Q: A histidine sits in a loop of the target, just after a proline and a lysine. How does this antibody Fv engage it? The target is a LysR family transcriptional regulator from Pseudomonadota.

Target: MESALCLRYRQCEIRACALVEPAAGEGLELGALYLPLAVVCWRDAQGRHEVHLPDPKHHVLRHDTDALRISIALAKRFIDTKLVGTCMPAG

Starting design: VH: QVQLVQSGAEVKKPGASVKVSCKASGYTSRIFYIHWVRQAPGQGLEWVGWILFSPGMPFYAQKFRGRVTMTRDTSISTAYMELSRLRSDDTAVYYCARKDPGPGRRGLALGPWGRGTLVTVSS VL: QAVLTQPPSVSGAPGQRVTISCTGSSSNIGAGNAVHWYQQLPGTAPKLLIYENNKRPSGVPDRFSGSKSGTSASLAITGLQAEDEADYYCQSFDDSLDAIVFGGGTQLTVL

Structure prediction before any mutation:
Amino acid sequence: MESALCLRYRQCEIRACALVEPAAGEGLELGALYLPLAVVCWRDAQGRHEVHLPDPKHHVLRHDTDALRISIALAKRFIDTKLVGTCMPAG
Amino acid sequence: QVQLVQSGAEVKKPGASVKVSCKASGYTSRIFYIHWVRQAPGQGLEWVGWILFSPGMPFYAQKFRGRVTMTRDTSISTAYMELSRLRSDDTAVYYCARKDPGPGRRGLALGPWGRGTLVTVSS
Amino acid sequence: QAVLTQPPSVSGAPGQRVTISCTGSSSNIGAGNAVHWYQQLPGTAPKLLIYENNKRPSGVPDRFSGSKSGTSASLAITGLQAEDEADYYCQSFDDSLDAIVFGGGTQLTVL
């Protein structure tokens, strides 16, 4: 877990990550490659919850900021489709 | 060179479980995907799911959720697919495949592939 | 029921050109998702033939080519040879299913 950005969205917590793949033995590639991953945390009547959301499309990016954008989008889609009206302020 | 070596053929009765292995040799990276794709006799390819080898996160096709479990053992570079409550229509060759390496938006090309593991479910 | 539609079979004579269609929808190929093609020789695992619509892996001859337009894709094989006799599958991603999807496969016969 190399780069991360934490934010709130609709009273859920998002940790957007860019998993680093070191550039080794891959021909002329320069620098690291990045894979999106999101973590969503929320609280409801059943307590605190956490889900890890890998990228179903397997994007591989040259810049961590592009991976973080995809990670944020994965998290927001999950919150909007699965958690609407569920989240409570983290305690 | 990544090579994928799969476990041998299995014969199971309906209701049983099967666990197929896929050893990745030629280790080059700690982050890669192993996909599982099956092919019933005389039929086409059907995607079952994948596991991101590190940190060990699976993602399953909707059809198989609740019956499939994908895991891995990092110490021997091996991925596993376990399918439970087997039915006769689960008879198929089960392939593992790695995502073809290389950068690109939305690339899901698969390769290299293992040779496949025949799972036969019969009474 | 394959999500992507391919003709069940095509045929051609040696030296000729054949095409294999792969028809999707707005949720997969029409959403801008890439198309990949696989060749499966009898008794063997699938082998990647074309990726990212039109790119060839090392070792695949340039007589194999791919294209994508709208909701459909096409694999073209020129200079048809006996060893091209195989099953061919297209693959994409479906945004509605969050899933890899395959075509039903096309059996190529070389006459």

A: Numbering sequentially along each chain, that is target H58, surrounded by heavy-chain Y33, H35, W50, K99 and L108. The light chain meets neighbouring target P56 and K57. All structures and binding effects described here are computed, not measured.

Q: What does heavy-chain P55Y do in CDR-H2?

A: It is predicted to stabilize the complex and is carried forward. The proline has no lasting contact, whereas tyrosine rests against target L19 and hydrogen-bonds to the backbone of target V20. Its ring and hydroxyl seem to suit a strand offering both nonpolar surface and backbone partners.

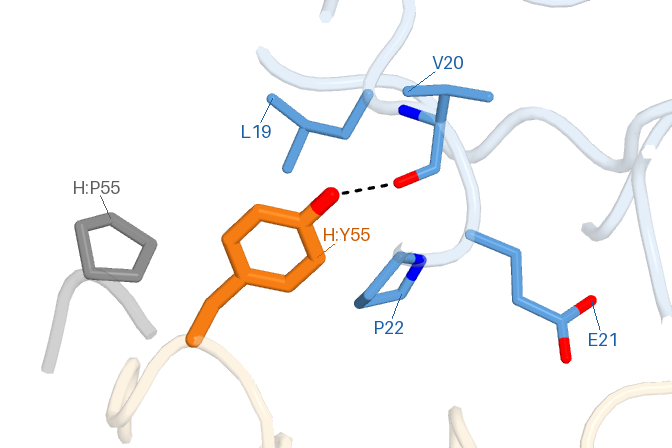
Heavy-chain P55Y near target L19, V20, E21 and P22, with the old side chain gray, the new one orange and target residues blue. Here and below, any dashes link polar atoms that lie close in one sampled model; the text follows the consensus of the predictions, so the two can differ.

Q: And heavy-chain W50Q with light-chain D95Y?

A: This mutant scores far below the best design so far. In CDR-H2, W50 lies against target P54 and H58 and hydrogen-bonds to the latter, while D95 in CDR-L3 forms a salt bridge with target K57. The mutant cannot be placed reliably, and either loss could be responsible.

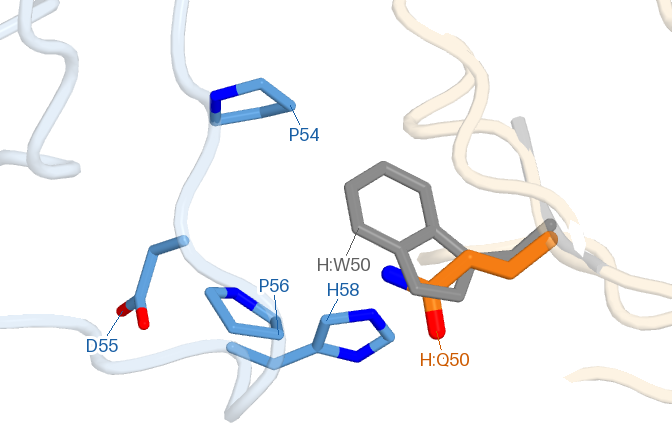
Heavy-chain W50Q, laid onto the earlier design's pose, near target P54, D55, P56 and H58.

Q: What about light-chain F93R, in CDR-L3?

A: Predicted affinity is much lower. The phenylalanine covers target P56 and K57, and no dependable binding mode emerges with arginine, plausibly because a charged group replaces a nonpolar ring.

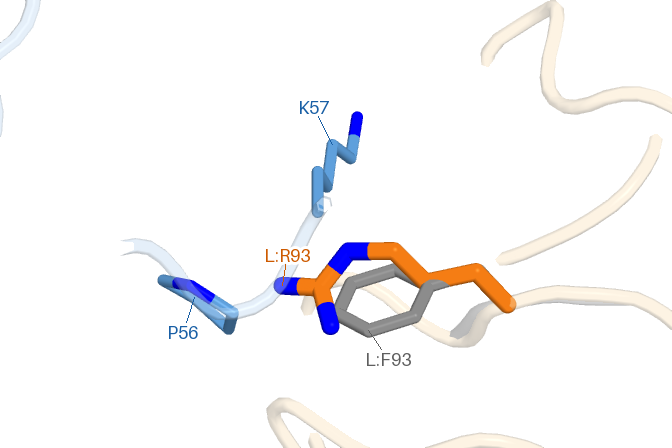
Light-chain F93R, laid onto the earlier design's pose, beside target P56 and K57.

Q: How does light-chain I100H fare in the same loop?

A: It underperforms badly in silico. The isoleucine has no consistent target contact and the mutant's placement is uncertain, so contacts do not explain this. Perhaps I100 supports the antibody's own loops.

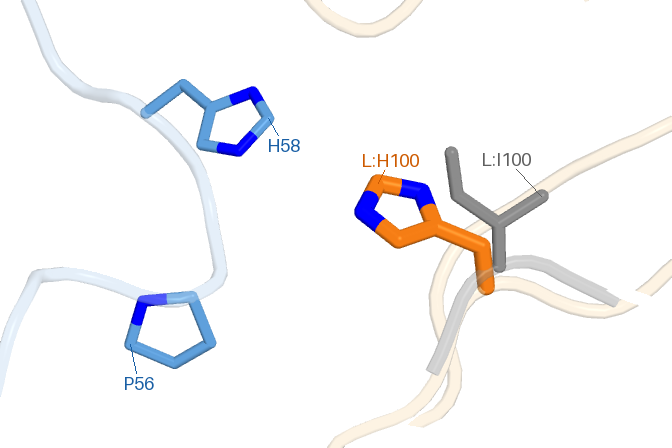
Light-chain I100H with target P56 and H58.

Q: And light-chain D98N, also in CDR-L3?

A: It is predicted to destabilize the complex. Asparagine still touches target P56 but loses aspartate's salt bridge to R77, on a target helix. Since the two side chains are similar in shape, charge is the likely difference.

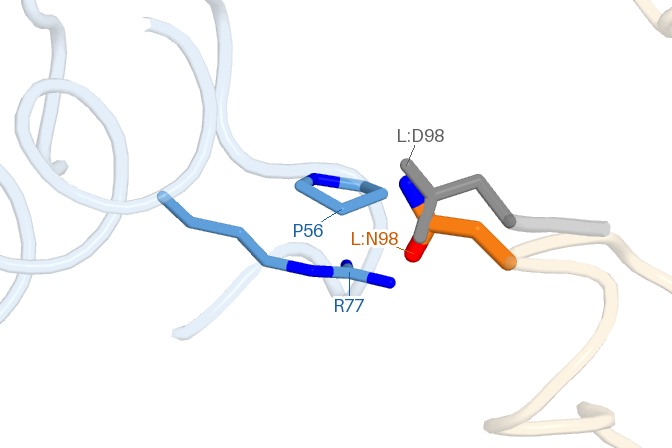
Light-chain D98N with target P56 and R77.

Q: What happens with heavy-chain L108Q, in CDR-H3?

A: Predicted affinity is far lower. Leucine nestles against target K57 and H58, while the mutant has no trustworthy pose. A polar amide is probably a poor substitute for that hydrophobic surface.

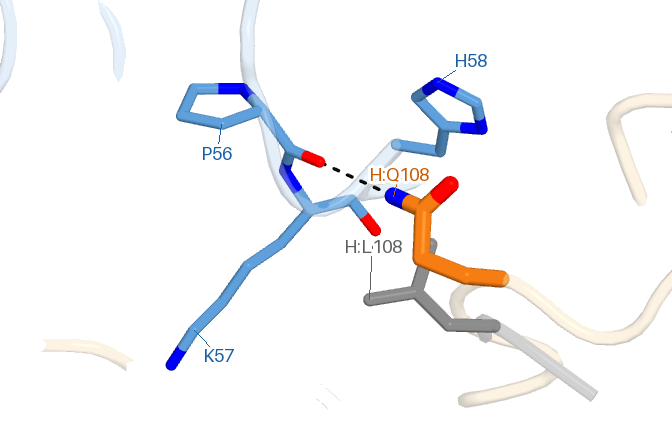
Heavy-chain L108Q beside target P56, K57 and H58.

Q: What about heavy-chain Y55S?

A: It scores below the best design so far. Serine keeps neither of tyrosine's contacts with target L19 and V20, apparently being too short to reach. Heavy-chain P103 picks up target L33, without making up the difference.

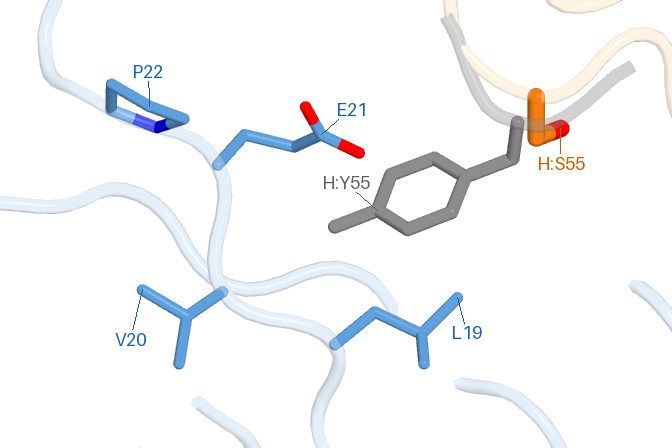
Heavy-chain Y55S near target L19, V20, E21 and P22.

Q: And heavy-chain Y33G, in CDR-H1?

A: Predicted affinity is about the same. Tyrosine leans on target H58, which glycine only grazes. Heavy-chain W50 and P101 lose target P54 and V60 respectively, but heavy-chain S54 gains a hydrogen bond to target E21 and heavy-chain K99 meets target H58. These shifts may cancel out, and the tyrosine stays.

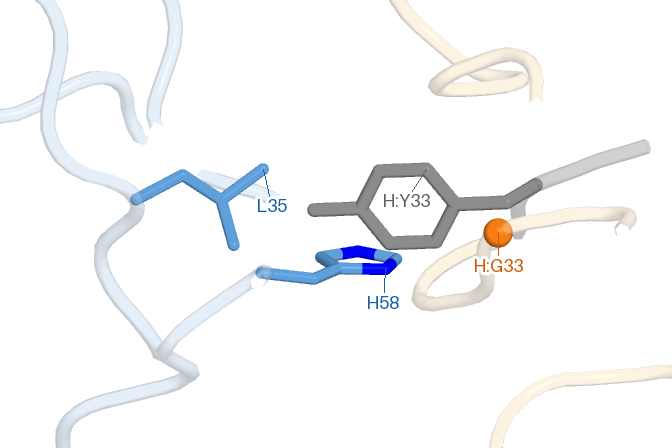
Heavy-chain Y33G with target L35 and H58.

Q: How does light-chain F93D do?

A: It is predicted to destabilize the complex severely. No reliable arrangement replaces the ring's contacts with target P56 and K57, although aspartate could in principle pair with lysine. With both charges faring poorly, this position seems to need nonpolar packing.

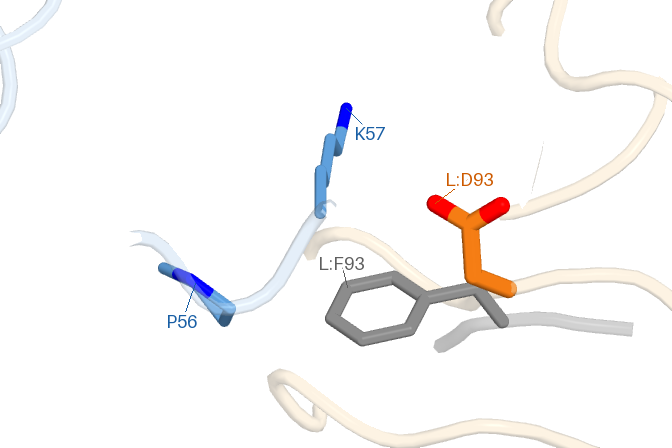
Light-chain F93D beside target P56 and K57.

Q: What of heavy-chain I31K, in CDR-H1?

A: It scores level with the best design so far and is not kept. Isoleucine touches target E21 and L35; lysine retains only E21, with no salt bridge. Heavy-chain Y55 gains a hydrogen bond to target E2 and heavy-chain P103 reaches target L33, possibly compensating.

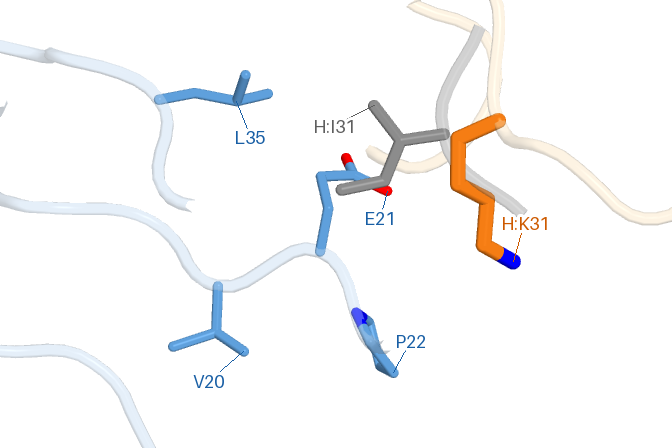
Heavy-chain I31K near target V20, E21, P22 and L35.

Q: And heavy-chain Y33W together with light-chain N33D?

A: The pair outperforms the best design so far in silico, and both are carried forward. Tryptophan keeps tyrosine's packing against target H58, adds a hydrogen bond to it and extends to target V60. In CDR-L1, aspartate turns a hydrogen bond with target K57 into a salt bridge.

Heavy-chain H35 also takes over from heavy-chain W50 in hydrogen-bonding to target H58, while heavy-chain I31 and S54 gain target L33 and E21 respectively. The larger ring and the complementary charge are both plausible contributors, but their effects cannot be separated.

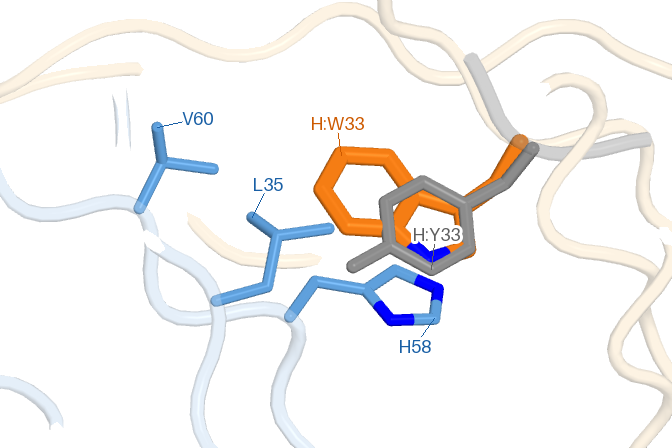
Heavy-chain Y33W with target L35, H58 and V60.

Q: What happens with heavy-chain W33N plus Y55M?

A: This mutant scores far below the best design so far. It removes one ring from target H58 and V60 and another from target L19 and V20, and its own contacts are too uncertain to describe. Losing both aromatic surfaces may be too much, though neither mutation can be blamed alone.

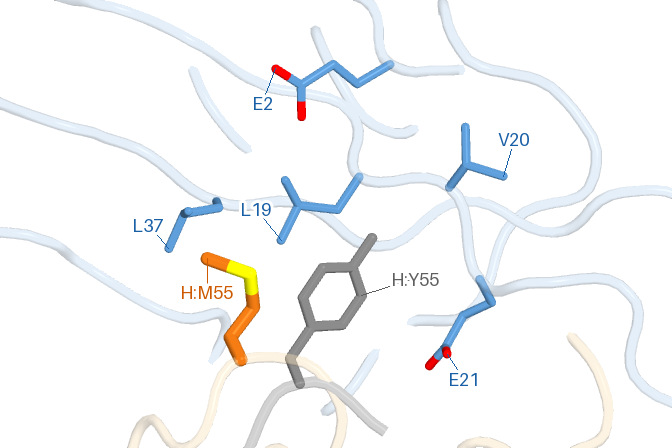
Heavy-chain Y55M near target E2, L19, V20, E21 and L37.

Q: And heavy-chain S54L, in CDR-H2?

A: Predicted affinity hardly moves, so serine stays. Leucine gives up the hydrogen bond to target E21 and finds no stable partner. Heavy-chain I31 shifts from target L33 to L35, and some packing against target V20 and P54 is lost. The serine's bond appears dispensable.

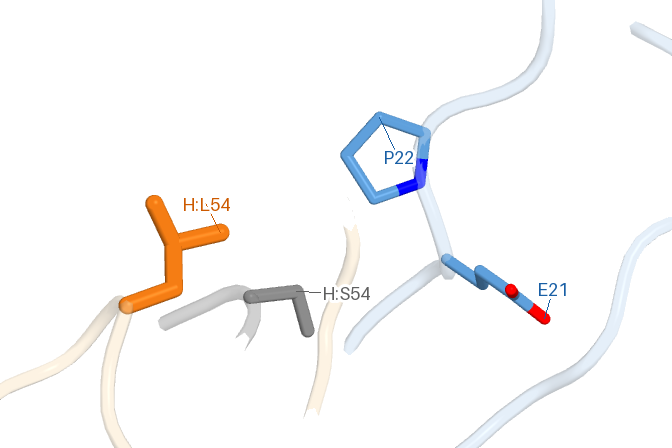
Heavy-chain S54L beside target E21 and P22.

Q: How about light-chain D98E?

A: It performs about equally in silico and is not adopted. Glutamate preserves the salt bridge to target R77 but leaves target P56, and heavy-chain Y55 loses its packing against target V20. Alongside D98N, this suggests that charge matters more here than length.

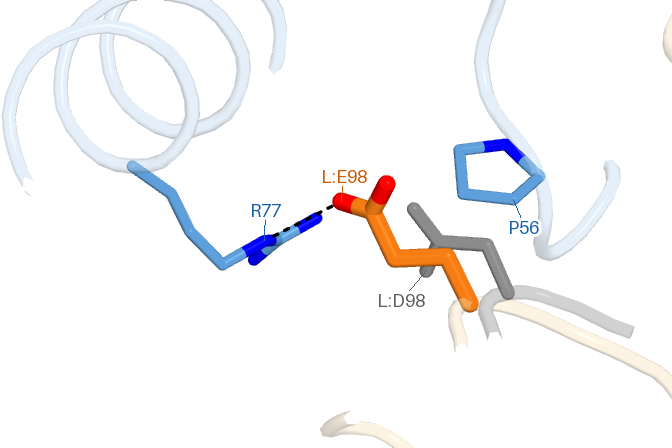
Light-chain D98E with target P56 and R77.

Q: What do heavy-chain R30F and light-chain D33E do together?

A: They leave predicted affinity essentially unchanged, and neither is kept. In CDR-H1, arginine only brushes target P22 and A23, whereas phenylalanine sits against P22 and hydrogen-bonds through its backbone to target E21. The light-chain glutamate maintains the salt bridge with target K57. Heavy-chain I31 gains a backbone bond to target E21, but heavy-chain S54 loses its bond there and heavy-chain W33 loses target V60, so gains may offset losses.

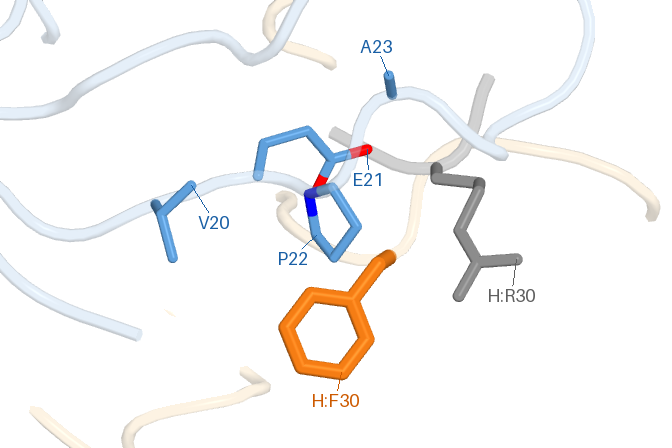
Heavy-chain R30F near target V20, E21, P22 and A23.

Q: And heavy-chain K99I, in CDR-H3?

A: Predicted affinity is higher, and the mutation is kept. Both side chains touch target H58, but with isoleucine, heavy-chain R105 hydrogen-bonds to the backbone of target K57 and H58. Heavy-chain I31 also gains target L35, while heavy-chain Y55 loses packing against target V20. An uncharged, branched residue may help CDR-H3 settle around the histidine.

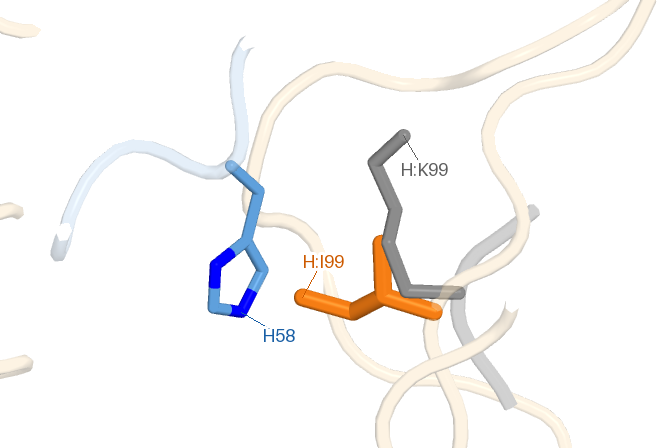
Heavy-chain K99I beside target H58.

Q: Which design ranks highest overall?

A: The one carrying heavy-chain Y33W, P55Y and K99I with light-chain N33D. It scores far above the start, and its interface is predicted with confidence.

Final design: VH: QVQLVQSGAEVKKPGASVKVSCKASGYTSRIFWIHWVRQAPGQGLEWVGWILFSYGMPFYAQKFRGRVTMTRDTSISTAYMELSRLRSDDTAVYYCARIDPGPGRRGLALGPWGRGTLVTVSS VL: QAVLTQPPSVSGAPGQRVTISCTGSSSNIGAGDAVHWYQQLPGTAPKLLIYENNKRPSGVPDRFSGSKSGTSASLAITGLQAEDEADYYCQSFDDSLDAIVFGGGTQLTVL

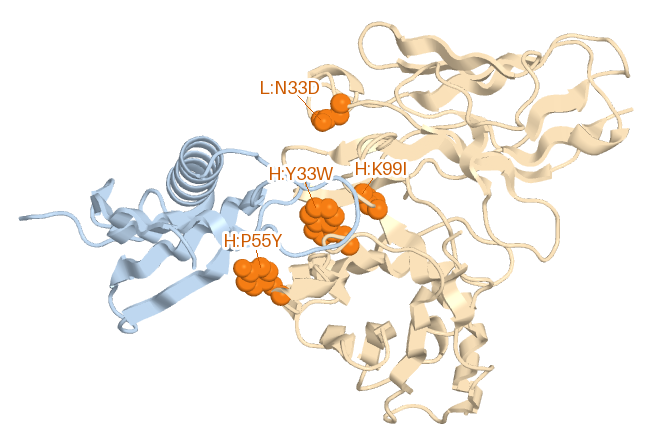
The whole final complex, with the target pale blue, the binder pale orange and side chains that differ from the start as orange spheres.

Q: So what does this target want from a binder?

A: The predictions favor enclosing target H58 with aromatic and aliphatic side chains: heavy-chain W33, W50, I99 and L108, with H35 supplying a hydrogen bond. They favor a nonpolar ring at light-chain 93 against target P56 and K57, acids at light-chain 33 and 95 around that lysine, and an acid at light-chain 98 for target R77. Heavy-chain Y55 extends the interface to the target strand at L19 and V20. The case for heavy-chain W33 and W50 and light-chain D33 and D95 rests on paired mutations.

Heavy-chain 30, 31 and 54 look more forgiving. The predictions argue against a charge at light-chain 93, neutralizing light-chain 98, a small residue at heavy-chain 55, and polar replacements for heavy-chain L108 or light-chain I100.